The starting design is a helical minibinder of 67 residues with no well-defined position on its target, CASP2 and RIPK1 domain containing adaptor with death domain. All structures and binding outcomes here are computed predictions, not measurements.

Target sequence: MDARDKQVLRSLRLVLCSEVLVEGLIIQYLYQEGILTENHLQEIKSQATSHRKTMMLLDILPTRGPKAFQTFLDSLQEFPWVRDNLERKRKEMMAENPGRIIRLEEPNSLPRCKICCVQTIQERWLSSLL

Starting binder: SLLLIITLIMRAMYYMREKRRLIRELHRAADRGESAERLRRIRRDARDTYRMLRRYQRMAERAVRAQ

Folding the sequences together gives this model.
């Protein structure tokens, strides 16, 4: 996993722990796609709480190769607002070329409320509407 | 009309909050060890709530464009 994707996971760790339930479809999809091993599944399942299961998954994912981040995004079908948040943060971290990212973000999307909308999803949608 | 737009926005906001409530309940139910059937029902309700949210968001977007 590249360093920018690792930073995305680190920056949204609390959101992921509070908003995602991983012990169902997420870890099974990651196993099916070869990101998790059977040992990883058992370690995650052995955790006492949903919060700890999520923490363990987030500790394993950075070690699982270049496809791990995108495969995790694909596993988030039950939590589309979390997936959207991760994708937006990823684009933000790729903005180490500010000129290109500013042009890319402004013509086709309204991400300029990203800093404001970090506080609420409601505020981000409303700002993009107006 | 402005009243229509405000109404659609408020309904979308209601469903955004309801979706978040259901996901919090999903985590609490999982932590309490509630049944798999209960967890599936909460996730189904969250999905249905998200579909309503998207419906009202699209309606609000269309109404704003019509201004």
């Amino acid at each position: 996993m590249d360093a920018r994707d690792k930073q995305v996971l680190r920056s949204l760790r609390l959101v992921l722990c509070s908003e995602v339930l991983v012990e169902g479809l997420i870890i099974q999809y990651l196993y099916q796609e070869g990101i998790l091993t059977e040992n990883h599944l058992q370690e995650i399942k052995s955790q006492a709480t949903s919060h700890r299961k999520t923490m363990m998954l987030l500790d394993i994912l950075p070690t699982r190769g270049p496809k791990a981040f995108q495969t995790f995004l694909d596993s988030l079908q039950e939590f589309p607002w979390v997936r959207d948040n991760l994708e937006r943060k990823r684009k933000e971290m790729m903005a180490e070329n500010p000129g290109r990212i500013i042009r890319l973000e402004e013509p086709n999307s309204l991400p300029r409320c990203k800093i404001c909308c970090v506080q609420t999803i409601q505020e981000r949608w409303l700002s993009s509407l107006l | 009309s402005l009243l229509l737009i405000i109404t659609l926005i408020m309904r979308a906001m209601y469903y955004m909050r309801e979706k978040r409530r259901l996901i919090r309940e999903l985590h609490r139910a999982a932590d309490r060890g509630e049944s798999a059937e209960r967890l599936r029902r909460i996730r189904r309700d969250a999905r249905d709530t998200y579909r309503m949210l998207r419906r009202y968001q699209r309606m609000a977007e269309r109404a704003v464009r019509a201004q």

Each variant is made from the template, the best design so far, and compared with it. Edits carry forward only when a variant becomes the template.

The first variant changes glutamine 57 to tyrosine, in the binder's second helix, where the glutamine has no reliable contacts. Computed for this edit: far tighter binding, making it the template. Tyr57 rests against the target's Gln122 and Leu126, and its broad ring may help the binder settle.

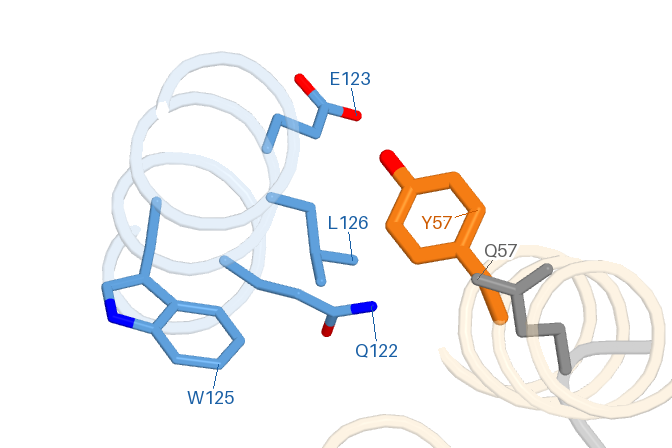
Glutamine 57 to tyrosine with target Gln122 and Leu126, showing the old side chain in gray, the new in orange and target residues in blue. Dashes in these pictures mark polar contacts in a single prediction; the text counts only contacts that most of the models share.

In the first helix, arginine 20 to glutamate replaces a residue lying against target Leu129. Our model estimates that this greatly diminishes binding. The binder loses its defined position, possibly because the new negative charge repels target Glu19.

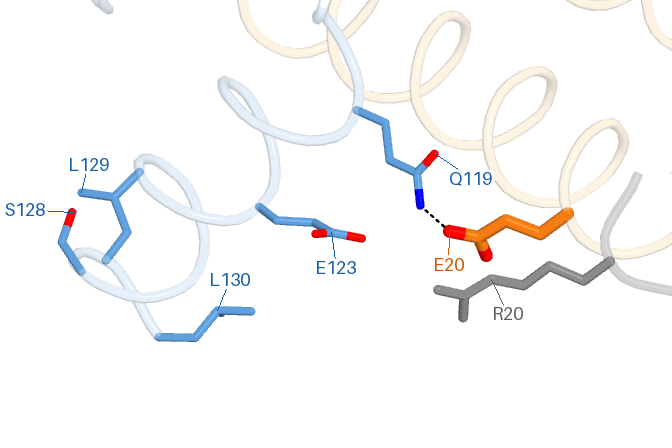
Arginine 20 to glutamate, with target Glu123 and Leu129.

The next variant pairs arginine 20 to glutamate with isoleucine 23 to leucine. Arg20 touches target Leu129, and Ile23 touches target Glu19 and Trp81. With both edits in place, predicted binding is stronger, and both enter the template. Leu23 keeps the same partners, while Glu20 sits near the like-charged target Glu19. Binder Ile5, His27 and Arg47 gain contacts with target Val118, Leu21 and Glu78, respectively. Since the glutamate alone does badly, the leucine appears responsible, perhaps through a better-fitting shape.

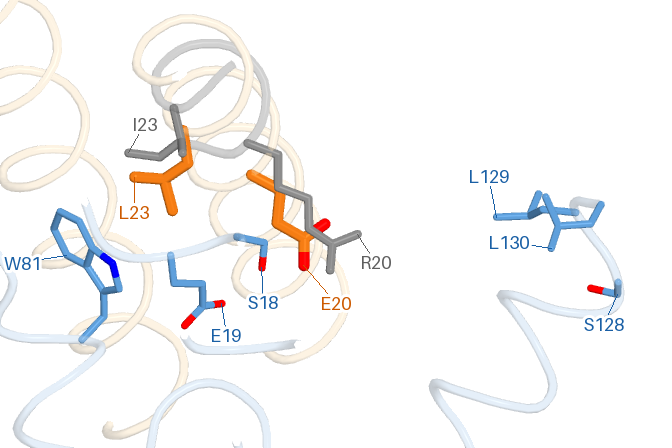
Arginine 20 to glutamate and isoleucine 23 to leucine, with target Glu19, Trp81 and Leu129.

Histidine 27 to tyrosine alters a first-helix residue that touches target Leu21 and hydrogen-bonds to target Ser50 and the backbone of Ser18 and Val20. Computed for this edit: much weaker binding. No dependable placement remains, suggesting that the larger ring cannot fit this polar site.

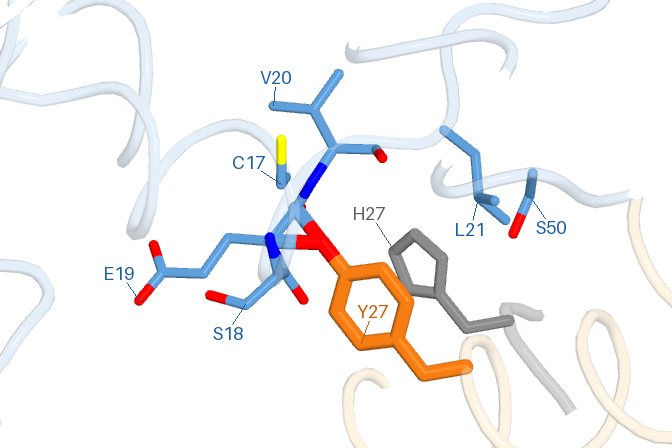
Histidine 27 to tyrosine, with target Ser18, Val20, Leu21 and Ser50.

In the second helix, tyrosine 50 to lysine removes a ring that lies against target Pro80 and Trp81 and hydrogen-bonds to Asp84. Our model estimates a large loss of binding. Lys50 keeps only Trp81, and the binder shifts, drawing its Lys19 and Leu23 off that tryptophan. A flexible chain probably cannot replace the ring and its hydroxyl.

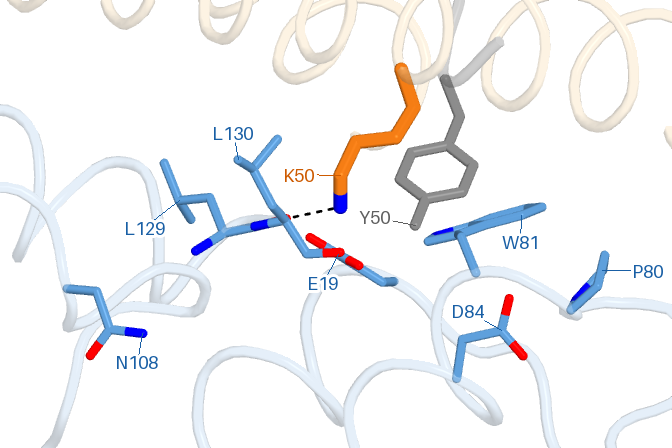
Tyrosine 50 to lysine, with target Pro80, Trp81 and Asp84.

One turn along, arginine 54 to tyrosine replaces the salt-bridge partner of target Asp84. With this edit in place, predicted binding is about the same as the template's. The binder shifts and Tyr54 finds no lasting partner, so the bridge seems dispensable.

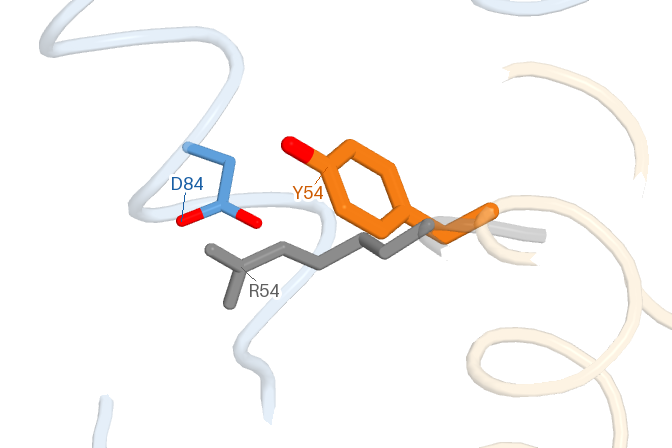
Arginine 54 to tyrosine, with target Asp84.

Tyrosine 57 to glutamine reverts a residue that has no consistent target contact in the current template. Computed for the reversion: weaker binding. Gln57 touches target Trp125, but the binder moves and loses its salt bridges to target Glu78 and Asp84. The tyrosine may therefore act indirectly.

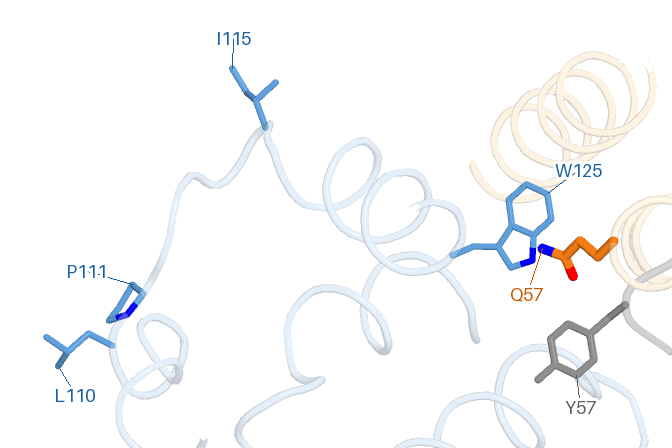
Tyrosine 57 to glutamine, with target Ile115 and Trp125.

Tyrosine 50 to glycine removes the side chain that meets target Pro80, Trp81 and Asp84. Our model estimates that this sharply diminishes binding. Gly50 holds no contact, and binder Lys19 and Leu23 again leave target Trp81. Lost packing is the likely cause, and glycine may also loosen the helix.

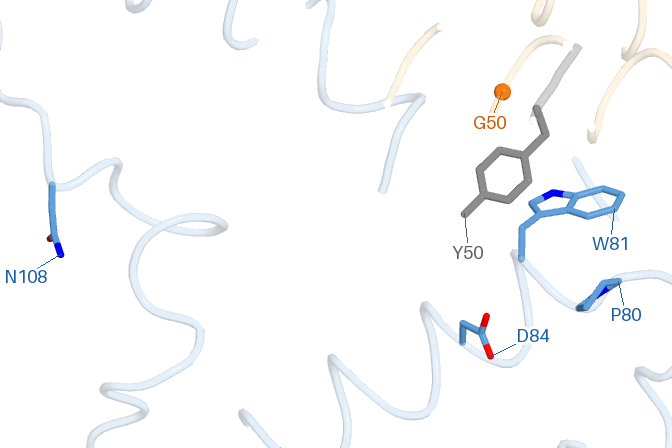
Tyrosine 50 to glycine, with target Pro80, Trp81 and Asp84.

Isoleucine 6 to aspartate and aspartate 31 to serine come together in the first helix. Ile6 has no regular partner, while Asp31 touches target Thr49 and hydrogen-bonds to the backbone and side chain of Ser50. With both in place, binding is predicted to be weaker. In the shifted complex, Asp6 meets target Lys114 and Ser31 loses its hold. Serine may be too short, but the two effects cannot be separated.

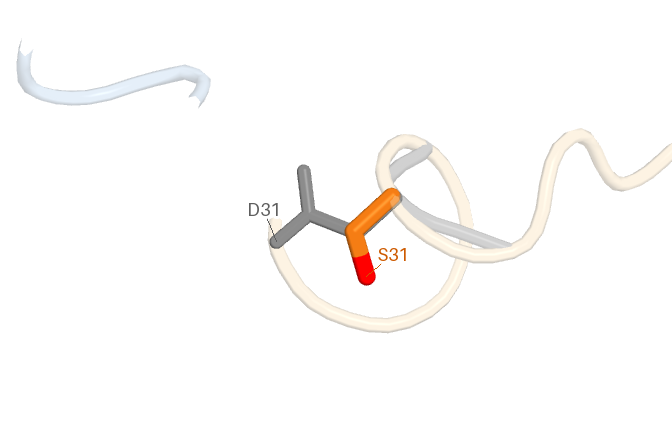
Aspartate 31 to serine, with the old binder overlaid on the new pose and no target residue near enough to draw.

Lysine 19 to tyrosine changes a first-helix residue that forms a salt bridge with target Glu19 and leans on Trp81. Computed for this edit: far weaker binding. The binder has no clear placement, perhaps because a rigid ring crowds the site.

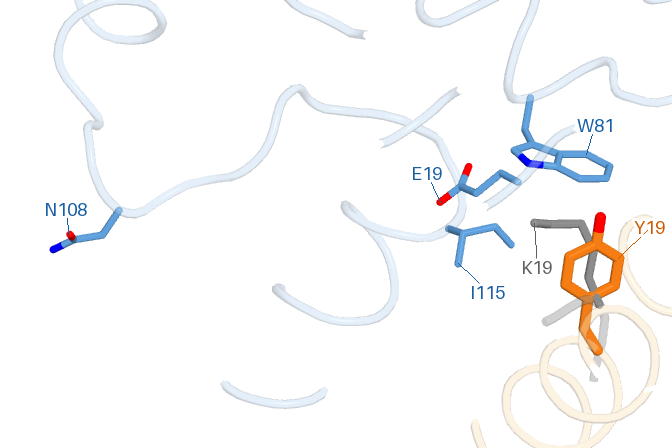
Lysine 19 to tyrosine, with target Glu19 and Trp81.

Tyrosine 57 to isoleucine again replaces the ring that lacks a regular partner. Our model estimates essentially unchanged binding, and the template stays. Ile57 touches target Trp125. Hydrophobic character may suit this position better than glutamine's amide, though the contacts do not show why.

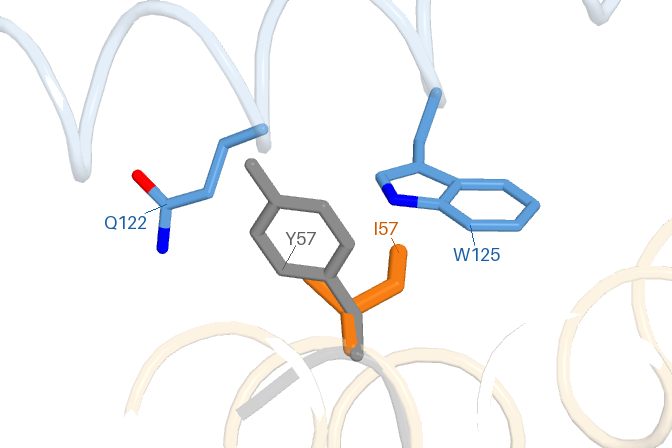
Tyrosine 57 to isoleucine, with target Gln122 and Trp125 and the old binder overlaid on the new pose.

Isoleucine 6 to valine accompanies tyrosine 50 to methionine. Ile6 makes no lasting contact, whereas Tyr50 meets target Pro80, Trp81 and Asp84. With the pair in place, modelled binding is weaker. Val6 stays unengaged, Met50 keeps only Trp81, and the binder shifts. The resemblance to other position 50 variants points to the missing ring, although neither edit is isolated.

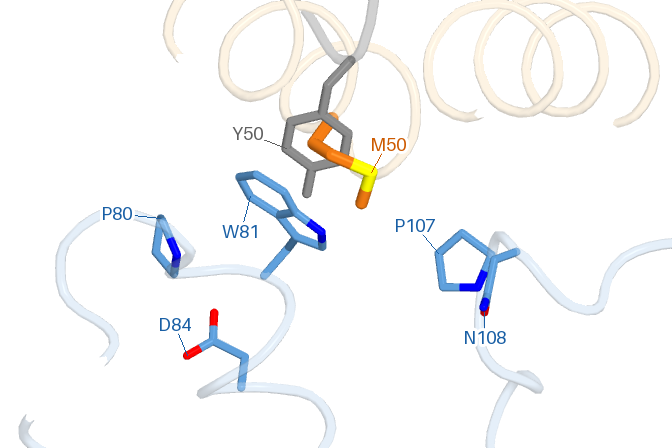
Tyrosine 50 to methionine, with target Pro80, Trp81 and Asp84.

Leucine 23 to histidine alters the side chain set against target Glu19 and Trp81. Computed for this edit: much weaker binding. The binder no longer settles reliably, probably because a polar ring suits this spot poorly.

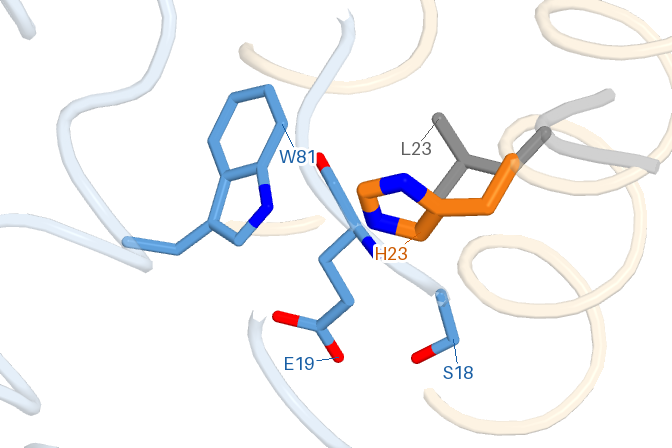
Leucine 23 to histidine, with target Ser18, Glu19 and Trp81.

Aspartate 31 to asparagine neutralizes the residue that meets target Thr49 and Ser50. Our model estimates about the same binding, so the template stays. Asn31 keeps the Thr49 contact and the bond to Ser50's backbone, but not to its side chain. Shape and backbone bonding seem to matter more than charge.

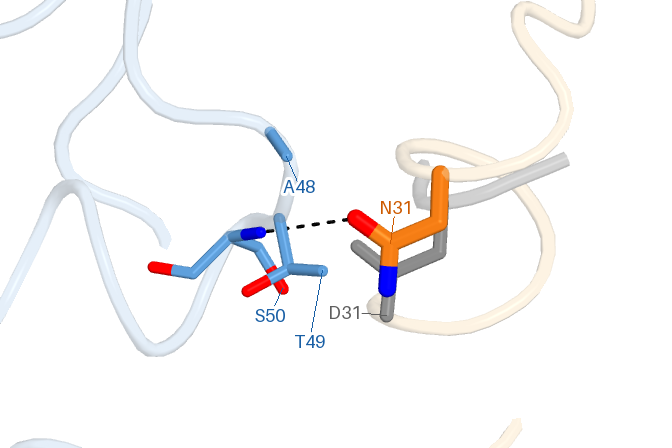
Aspartate 31 to asparagine, with target Thr49 and Ser50.

Lysine 19 to methionine replaces the chain that pairs with target Glu19 and touches Trp81. With methionine in place, predicted binding is stronger, and this becomes the template. Met19 keeps Trp81 without the salt bridge. The binder shifts, bringing its Ile9 onto target Ile121 and letting its His27 bond to the backbone of target Cys17. A flexible, nonpolar chain plausibly fits beside the tryptophan better than lysine or bulky tyrosine.

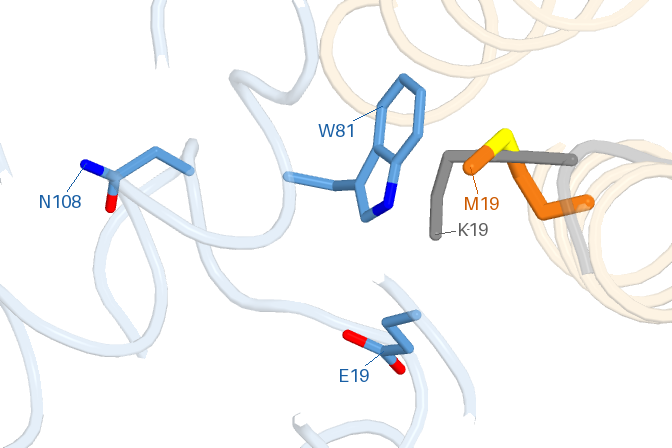
Lysine 19 to methionine, with target Glu19 and Trp81.

Aspartate 31 to tyrosine changes the residue still touching target Thr49 and bonded to Ser50. Computed for this edit: far weaker binding. The binder shifts, and Tyr31 keeps Thr49 but loses the hydrogen bonds, presumably being too large to reproduce them.

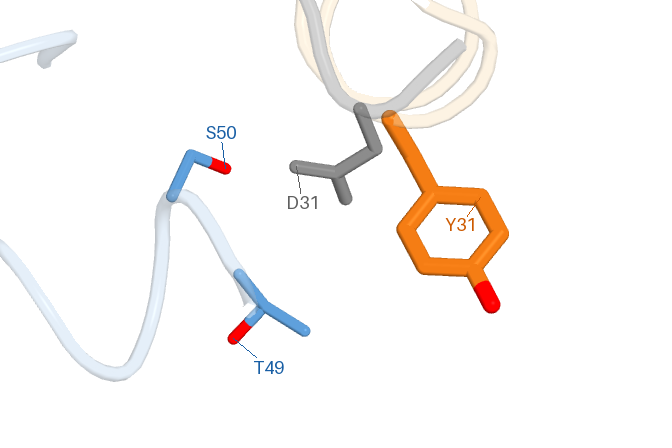
Aspartate 31 to tyrosine, with target Thr49 and Ser50.

The best design carries Met19, Glu20, Leu23 and Tyr57. It has a confidently modelled interface and is predicted to bind far better than the start.

Its sequence: SLLLIITLIMRAMYYMREMERLLRELHRAADRGESAERLRRIRRDARDTYRMLRRYYRMAERAVRAQ

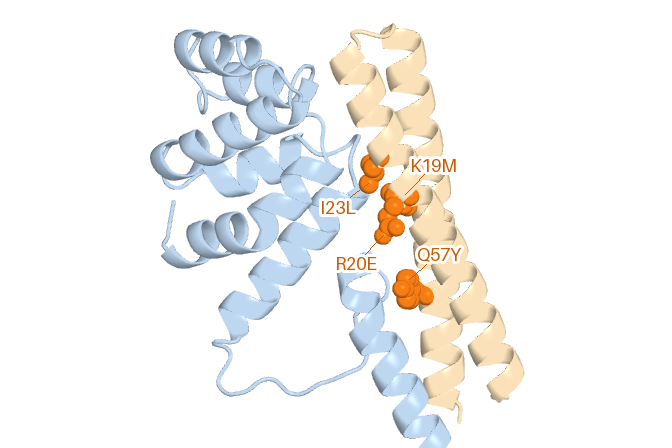
The whole final complex, with the target pale blue, the binder pale orange and side chains that differ from the start as orange spheres.

The predictions favor a binder that surrounds target Trp81 with a flexible nonpolar chain at position 19, leucine at 23 and tyrosine at 50, which also hydrogen-bonds to target Asp84. They also favor compact hydrogen-bonding residues facing target Ser50: histidine at 27, and aspartate or asparagine at 31. Binder position 57 does better with tyrosine or isoleucine than glutamine, while the salt bridges from 19 and 54 appear optional. They argue against tyrosine at 19, 27 or 31, histidine at 23, losing the ring at 50, and glutamate at 20 without leucine at 23.